The starting design is a minibinder of three helices, modelled against an AfsR/SARP family transcriptional regulator from Actinomadura.

Target sequence: MAGLEFRLFGPLEVADATGRILDLGVRKQRALAAMLATEPGRVVSLDRLVEELWEGDPPAGATRTLQAYIAHLRRVLEPDRPPRTPPATLLTRDPGYLLAVAPGQVDLERFAAGAAEGRAALARGAHREALAALDRALELWRG

Starting design: KKYKKRFKKRFKKAKKELEKLLKDDSDDEEEIKEKVKLALLVVDIKENFYTKNPSEFIKLILS

Folding the sequences together gives this model.
Amino acid sequence: MAGLEFRLFGPLEVADATGRILDLGVRKQRALAAMLATEPGRVVSLDRLVEELWEGDPPAGATRTLQAYIAHLRRVLEPDRPPRTPPATLLTRDPGYLLAVAPGQVDLERFAAGAAEGRAALARGAHREALAALDRALELWRG
Amino acid sequence: KKYKKRFKKRFKKAKKELEKLLKDDSDDEEEIKEKVKLALLVVDIKENFYTKNPSEFIKLILS
């Protein structure tokens, strides 16, 4: 879904197309969204998600709990998706899940681009240009 | 573990120093070069954190 913005730099936020901040839920649900958003478009395995969410000590039923968290996030990210229709944003892809968003929808990608821009300007001796690019990249960090 | 605490100390110190320099609106070329060096330091600290310590980065943004 175009219009979602994942903000990882600072307190975790996800904004919809109108700029409204979505309520992702409790800490582990927010952690799950963050883990997926750090690898946009790439599968994060179920085993890795369970390992990270419970820091290597998952309880019995951790997989079922994770699946419930995925279902919750799907409702939050696609609130208008009809029942029994396939999700378009948070996809099941064996052996795990992926967040199907473009790189520009995640501030981490914009930060990386700004950092590269600043380093390139510095390599050319364009110090004011480098400072401006680096300042813009640092403004993505809200905390 | 203590990595999150060390990162916060390094970041806070570097950010505070950068903010001091940015308050000076000088057009002096040597001051601009110094601002670039400090801004790069802050960028490098942030970039290394999320690339090398993603679990700790995620914990940081949830607080």

The binder's second helix lies along a largely hydrophobic stretch of the target, from His127 past Leu134 to Phe111, and forms salt bridges with the target's Arg119. The third helix reaches the target's loop around Phe9 and its helix bearing Ala31 and Met35.

All structures and effects on binding here are computed, and none has been tested experimentally. Each mutant is made from and compared with the template, the best design so far, which is initially the starting design.

## Proline at 44

Does proline in place of Asp44 give the target a stronger predicted partner than the template?

No, a far weaker one. In the binder's second helix, Asp44 forms a salt bridge with the target's Arg119. Proline removes the charge and probably disrupts the helix, but the mutant has no reliable modelled placement, so these effects cannot be separated.

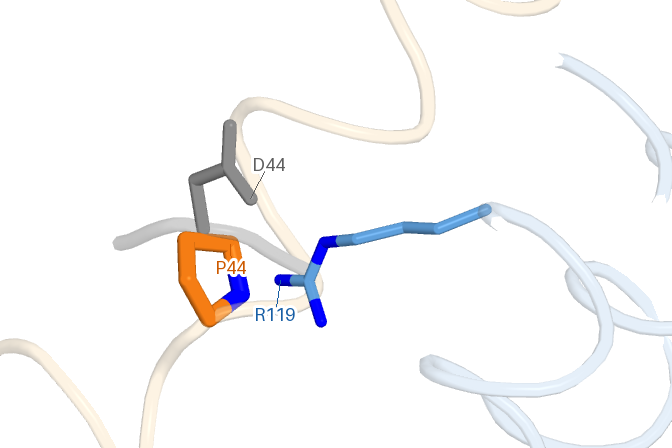
Proline in place of Asp44 near Arg119, with the old side chain gray, the new one orange and target residues blue. Throughout, dashed lines are the polar contacts of just the one model drawn; the text goes by what most predictions agree on, which may be fewer bonds.

## Alanine at 42

Is alanine in place of Val42 tolerated without loss of predicted affinity?

Yes, and predicted affinity even improves. Both side chains rest against the target's Leu138 from the second helix, while the binder's Lys46 loses its contact with that leucine. The smaller residue may let the helix settle more comfortably, though the contacts do not show why. This mutant becomes the template.

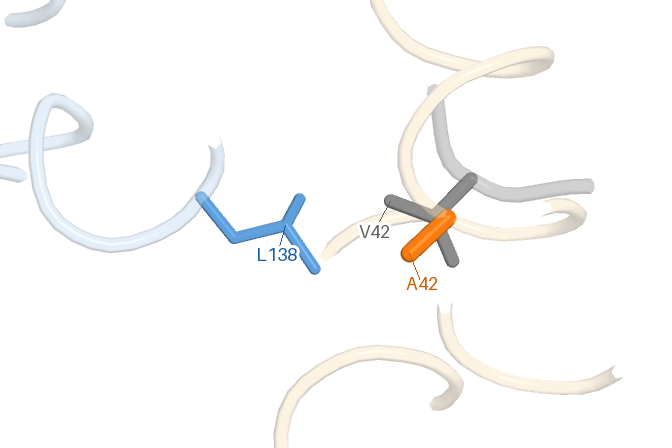
Alanine in place of Val42, beside the target's Leu138.

## Isoleucine at 36

Is isoleucine in place of Val36 an upgrade for predicted binding?

No, it is a downgrade. Valine nestles among the target's Leu122, His127, Ala130 and Leu131. Isoleucine loses Ala130, and further along the second helix, Val43 loses the target's Ala115 and Leu134. The extra bulk may nudge the helix outward, despite a new hydrogen bond from the binder's Glu29 to His127.

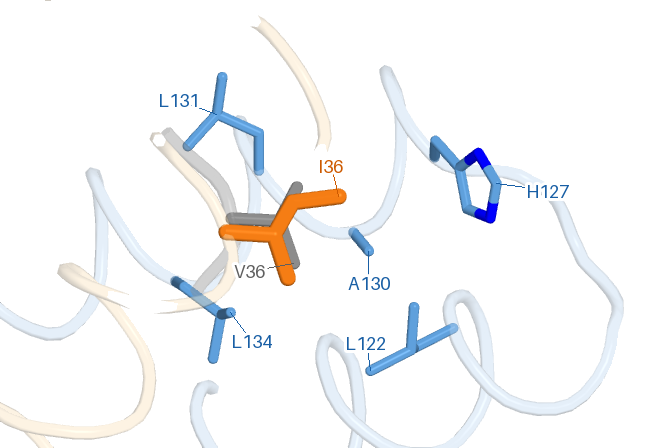
Isoleucine in place of Val36, with the target's Leu122, His127, Ala130 and Leu131.

## Valine at 22

How does valine in place of Leu22 affect modelled binding?

It is essentially unaltered. Leucine reaches from the first helix to the target's Leu131, whereas the shorter valine makes no lasting contact. That touch seems dispensable, perhaps because the second helix also covers Leu131. The template stays.

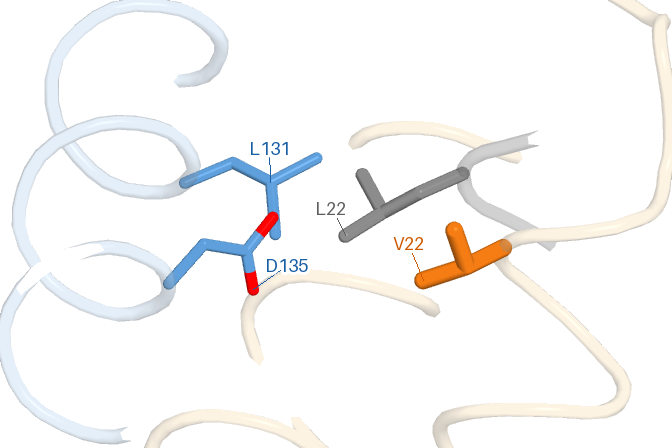
Valine in place of Leu22, near the target's Leu131 and Asp135.

## Isoleucine at 43

Does isoleucine in place of Val43 damage the modelled interface?

Yes, binding is predicted to suffer. Midway along the second helix, valine meets the target's Phe111, Ala115, Leu134 and Leu138. Isoleucine loses Ala115, while the binder's Glu29 gains a hydrogen bond to the target's His127. The larger side chain may seat less well in this template.

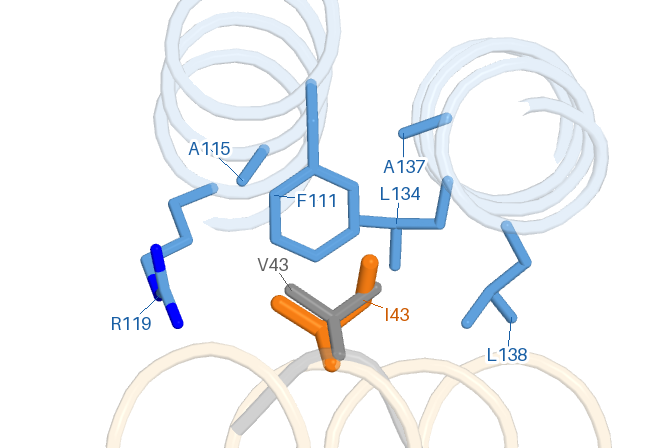
Isoleucine in place of Val43, with the target's Phe111, Ala115, Leu134 and Leu138.

## Alanine at 36

What consequence does alanine in place of Val36 have for predicted binding?

Practically none, so the template stays. Alanine keeps the target's Leu131 but lets go of Leu122, His127 and Ala130, and the binder's Ile61 picks up the target's Gly10. This site apparently accepts a smaller side chain more readily than a larger one.

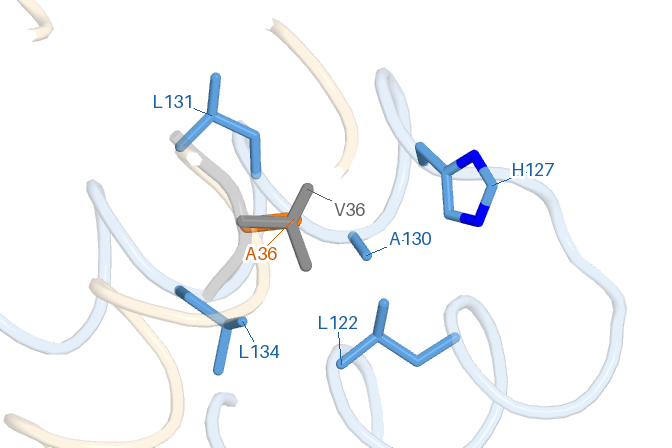
Alanine in place of Val36, with the target's Leu122, His127, Ala130 and Leu131.

## Leucine at 44

Does leucine in place of Asp44 make the binder a stronger partner in the model?

No, a far weaker one. The salt bridge to the target's Arg119 dwindles to a glancing contact. Farther away, contacts shift: the binder's Phe57 leaves the target's Phe9, and its Leu62 loses a backbone hydrogen bond to Arg30. Since leucine suits helices, the missing negative charge is a likely cause.

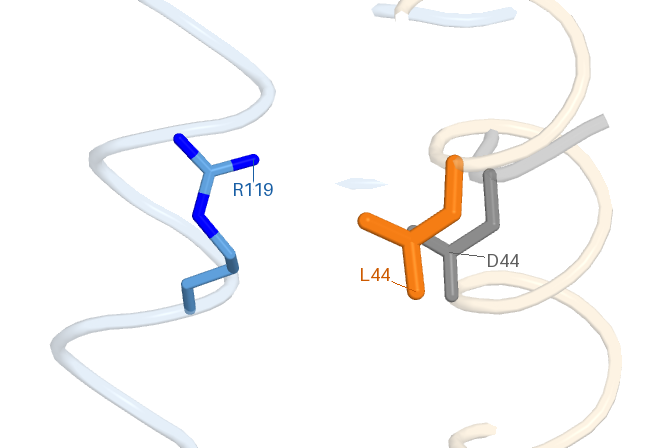
Leucine in place of Asp44, beside the target's Arg119.

## Alanine at 32

Is predicted affinity preserved with alanine in place of Ile32?

No, some is lost. Near the start of the second helix, isoleucine lies against the target's His127 and Arg128, whereas alanine only grazes His127. A new hydrogen bond from the binder's Glu29 to that histidine apparently cannot replace the packing.

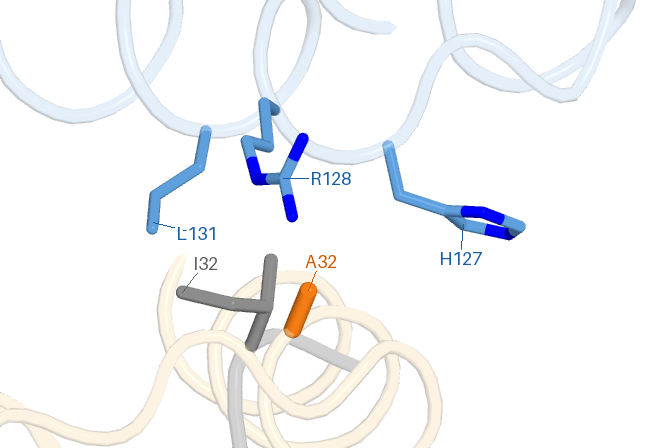
Alanine in place of Ile32, near the target's His127 and Arg128.

## Alanine at 47

Is alanine in place of Glu47 a predicted upgrade over the template?

No, it is a steep downgrade. Glu47, one helical turn from Asp44, also pairs with the target's Arg119. Alanine cannot do so and merely brushes the target's Phe111, while the binder's Val43 loses Ala115. The arginine seems to need both acidic partners.

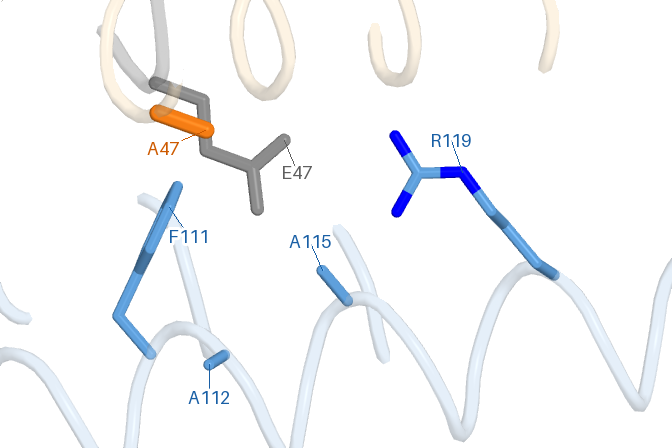
Alanine in place of Glu47, with the target's Phe111 and Arg119.

## Tyrosine at 15

What is the expected effect on binding of tyrosine in place of Lys15?

Binding is about the same in the model. In the template, this first-helix lysine only skims the target's Leu138 and Trp141, and tyrosine finds no stable contact, so little seems to be at stake. The lysine stays.

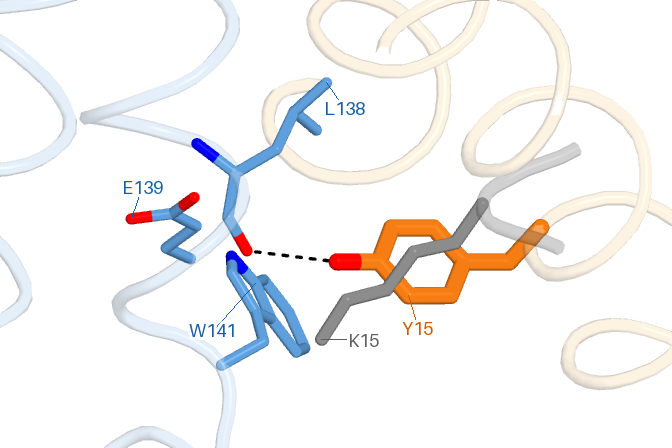
Tyrosine in place of Lys15, near the target's Leu138 and Trp141.

## Aspartate at 33

Does aspartate in place of Lys33 harm the modelled interface?

Yes, binding likely suffers. Lysine's long side chain extends from the second helix to rest on the target's His127, which aspartate hardly reaches. Lost packing, the reversed charge or aspartate's poorer fit in helices could each contribute.

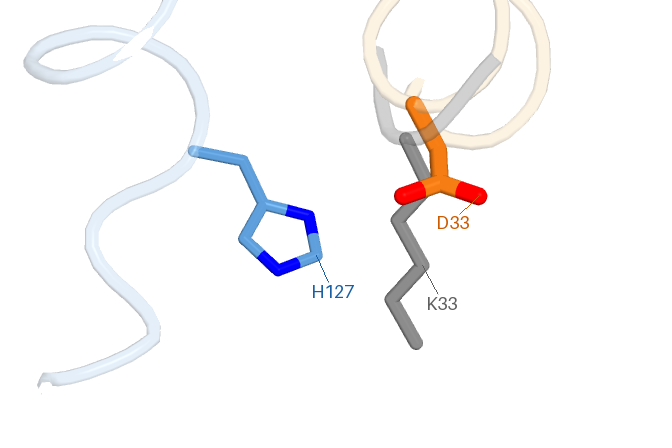
Aspartate in place of Lys33, beside the target's His127.

## Leucine at 50

What happens to predicted binding with leucine in place of Tyr50?

It becomes much weaker. Late in the second helix, the tyrosine ring contacts the target's Phe9, Leu108 and Phe111. Leucine keeps only Leu108, and the binder's Phe57 also loses Phe9. This aromatic patch appears to need the breadth of a ring here.

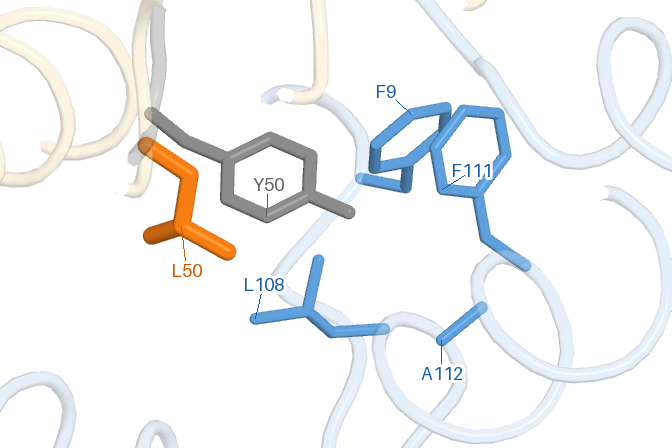
Leucine in place of Tyr50, with the target's Phe9, Leu108 and Phe111.

## Leucine at 46

Does leucine in place of Lys46 give the target a stronger predicted partner?

Yes, a far stronger one. From the second helix, lysine lies against the target's Phe111 and Trp141. Leucine keeps both and adds Phe9, probably filling this aromatic hollow without the cost of burying a charge. The binder's Phe7 also gains the target's Trp141, and its Ile61 gains Gly10. This mutant, which retains Ala42, becomes the template.

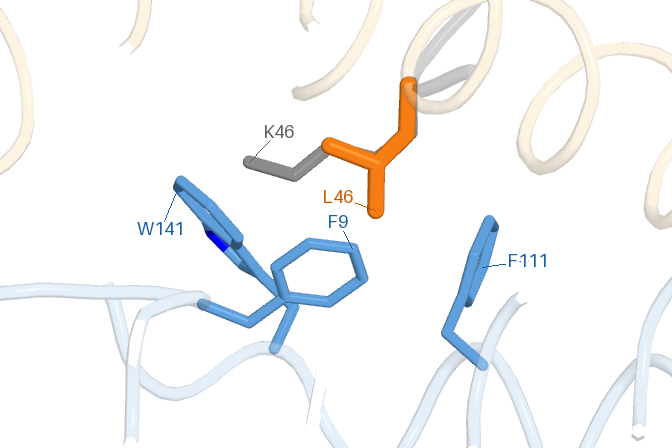
Leucine in place of Lys46, with the target's Phe9, Phe111 and Trp141.

## Arginine at 59

Is arginine in place of Lys59 tolerated without loss of predicted affinity?

Yes, with essentially no change. Either residue forms a salt bridge from the third helix to the target's Glu55, so the two positive side chains look interchangeable. The template keeps lysine.

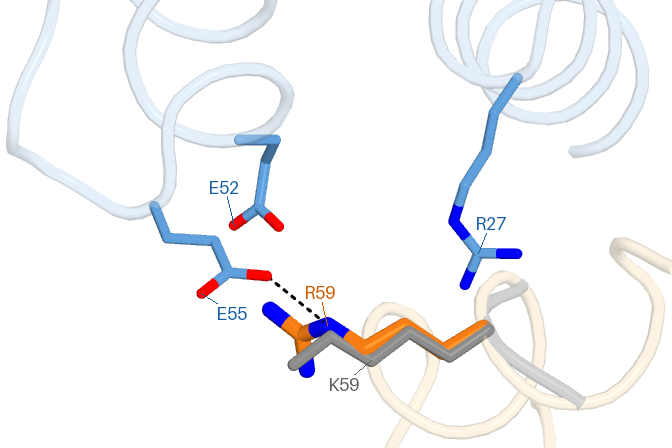
Arginine in place of Lys59, near the target's Glu55.

## Isoleucine at 43 with Leu46

Is isoleucine in place of Val43 an upgrade for predicted binding now that Leu46 is present?

No, it is a sideways move, and valine stays. Isoleucine keeps the target's Phe111, Leu134 and Leu138 and adds Ala115, while the binder's Leu40 loses Arg119. The same mutation lost Ala115 and scored worse earlier, so its fit seems to depend on its neighbours.

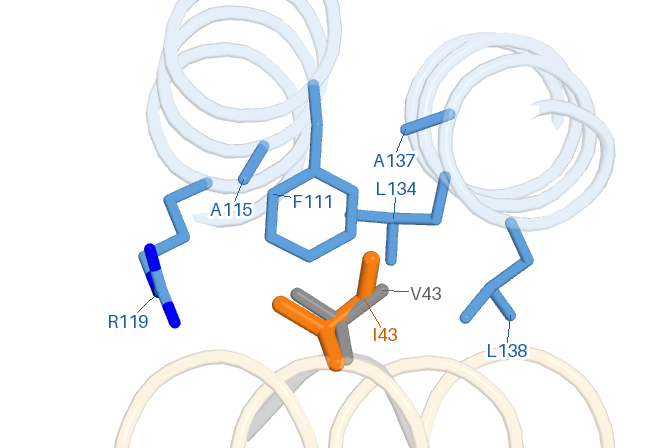
Isoleucine in place of Val43, with the target's Phe111, Ala115, Arg119, Leu134 and Leu138.

## Arginine at 11

How does arginine in place of Phe11 change modelled binding?

It reduces it. Phenylalanine reaches from the first helix to the target's Leu138 and Trp141. Arginine keeps only Trp141, which the binder's Phe7 leaves as Lys15 moves in. Charged side chains probably cover this hydrophobic edge less well than rings do.

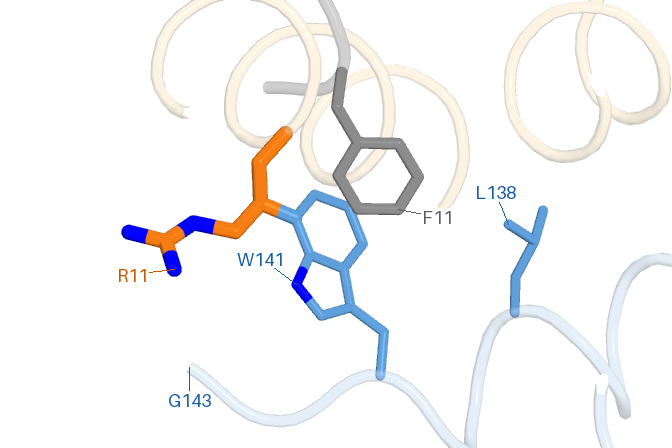
Arginine in place of Phe11, near the target's Leu138 and Trp141.

## Aspartate at 57

Does aspartate in place of Phe57 damage the modelled interface?

Yes, binding is predicted to suffer badly. The ring sets the third helix against the target's Leu8 and Phe9, whereas aspartate holds no contact. Other packing rearranges too, with the binder's Tyr50, Ile61 and Leu62 losing the target's Phe111, Gly10 and Arg27, respectively. A short, charged side chain seems ill suited to this oily surface.

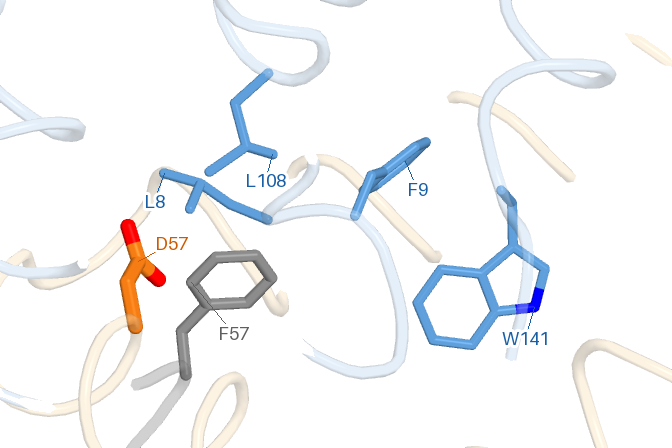
Aspartate in place of Phe57, near the target's Leu8 and Phe9.

## Isoleucine at 39

What consequence does isoleucine in place of Ala39 have for predicted binding?

It becomes weaker. In the second helix, alanine touches only the target's Leu134, while isoleucine also reaches Leu131, Asp135 and Leu138. The added contacts may reflect crowding where the helices pass close together.

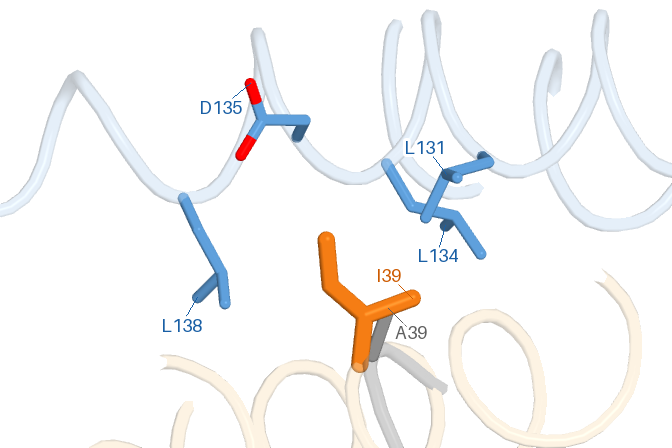
Isoleucine in place of Ala39, with the target's Leu131, Leu134, Asp135 and Leu138.

## The resulting design

The best design carries alanine in place of Val42 and leucine in place of Lys46. It is predicted to bind far better than the start, with a confidently modelled interface.

Final sequence: KKYKKRFKKRFKKAKKELEKLLKDDSDDEEEIKEKVKLALLAVDILENFYTKNPSEFIKLILS

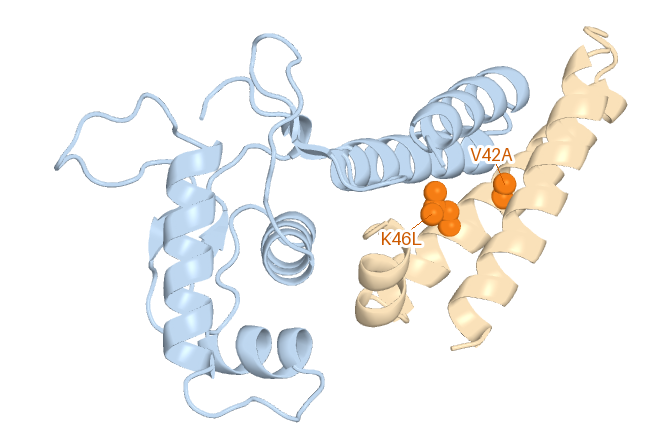
The whole final complex, with the target pale blue, the binder pale orange and the mutated side chains as orange spheres.

The predictions favor hydrophobic cover for the target's Phe9, Phe111 and Trp141 and their surroundings: leucine at binder position 46 and aromatic rings at 11, 50 and 57. They also favor acidic residues at both 44 and 47, facing the target's Arg119, and enough reach at 32 and 33 to pack on its His127.

Along the rest of the second helix, modest size fares best in the models: alanine at 39 and 42, valine or alanine at 36, and valine at 43. Positions 15, 22 and 59 tolerate the mutations tried. The predictions argue against extra bulk at 36 and 39, charge at 11, 46 or 57, proline at 44, and removing either partner of Arg119.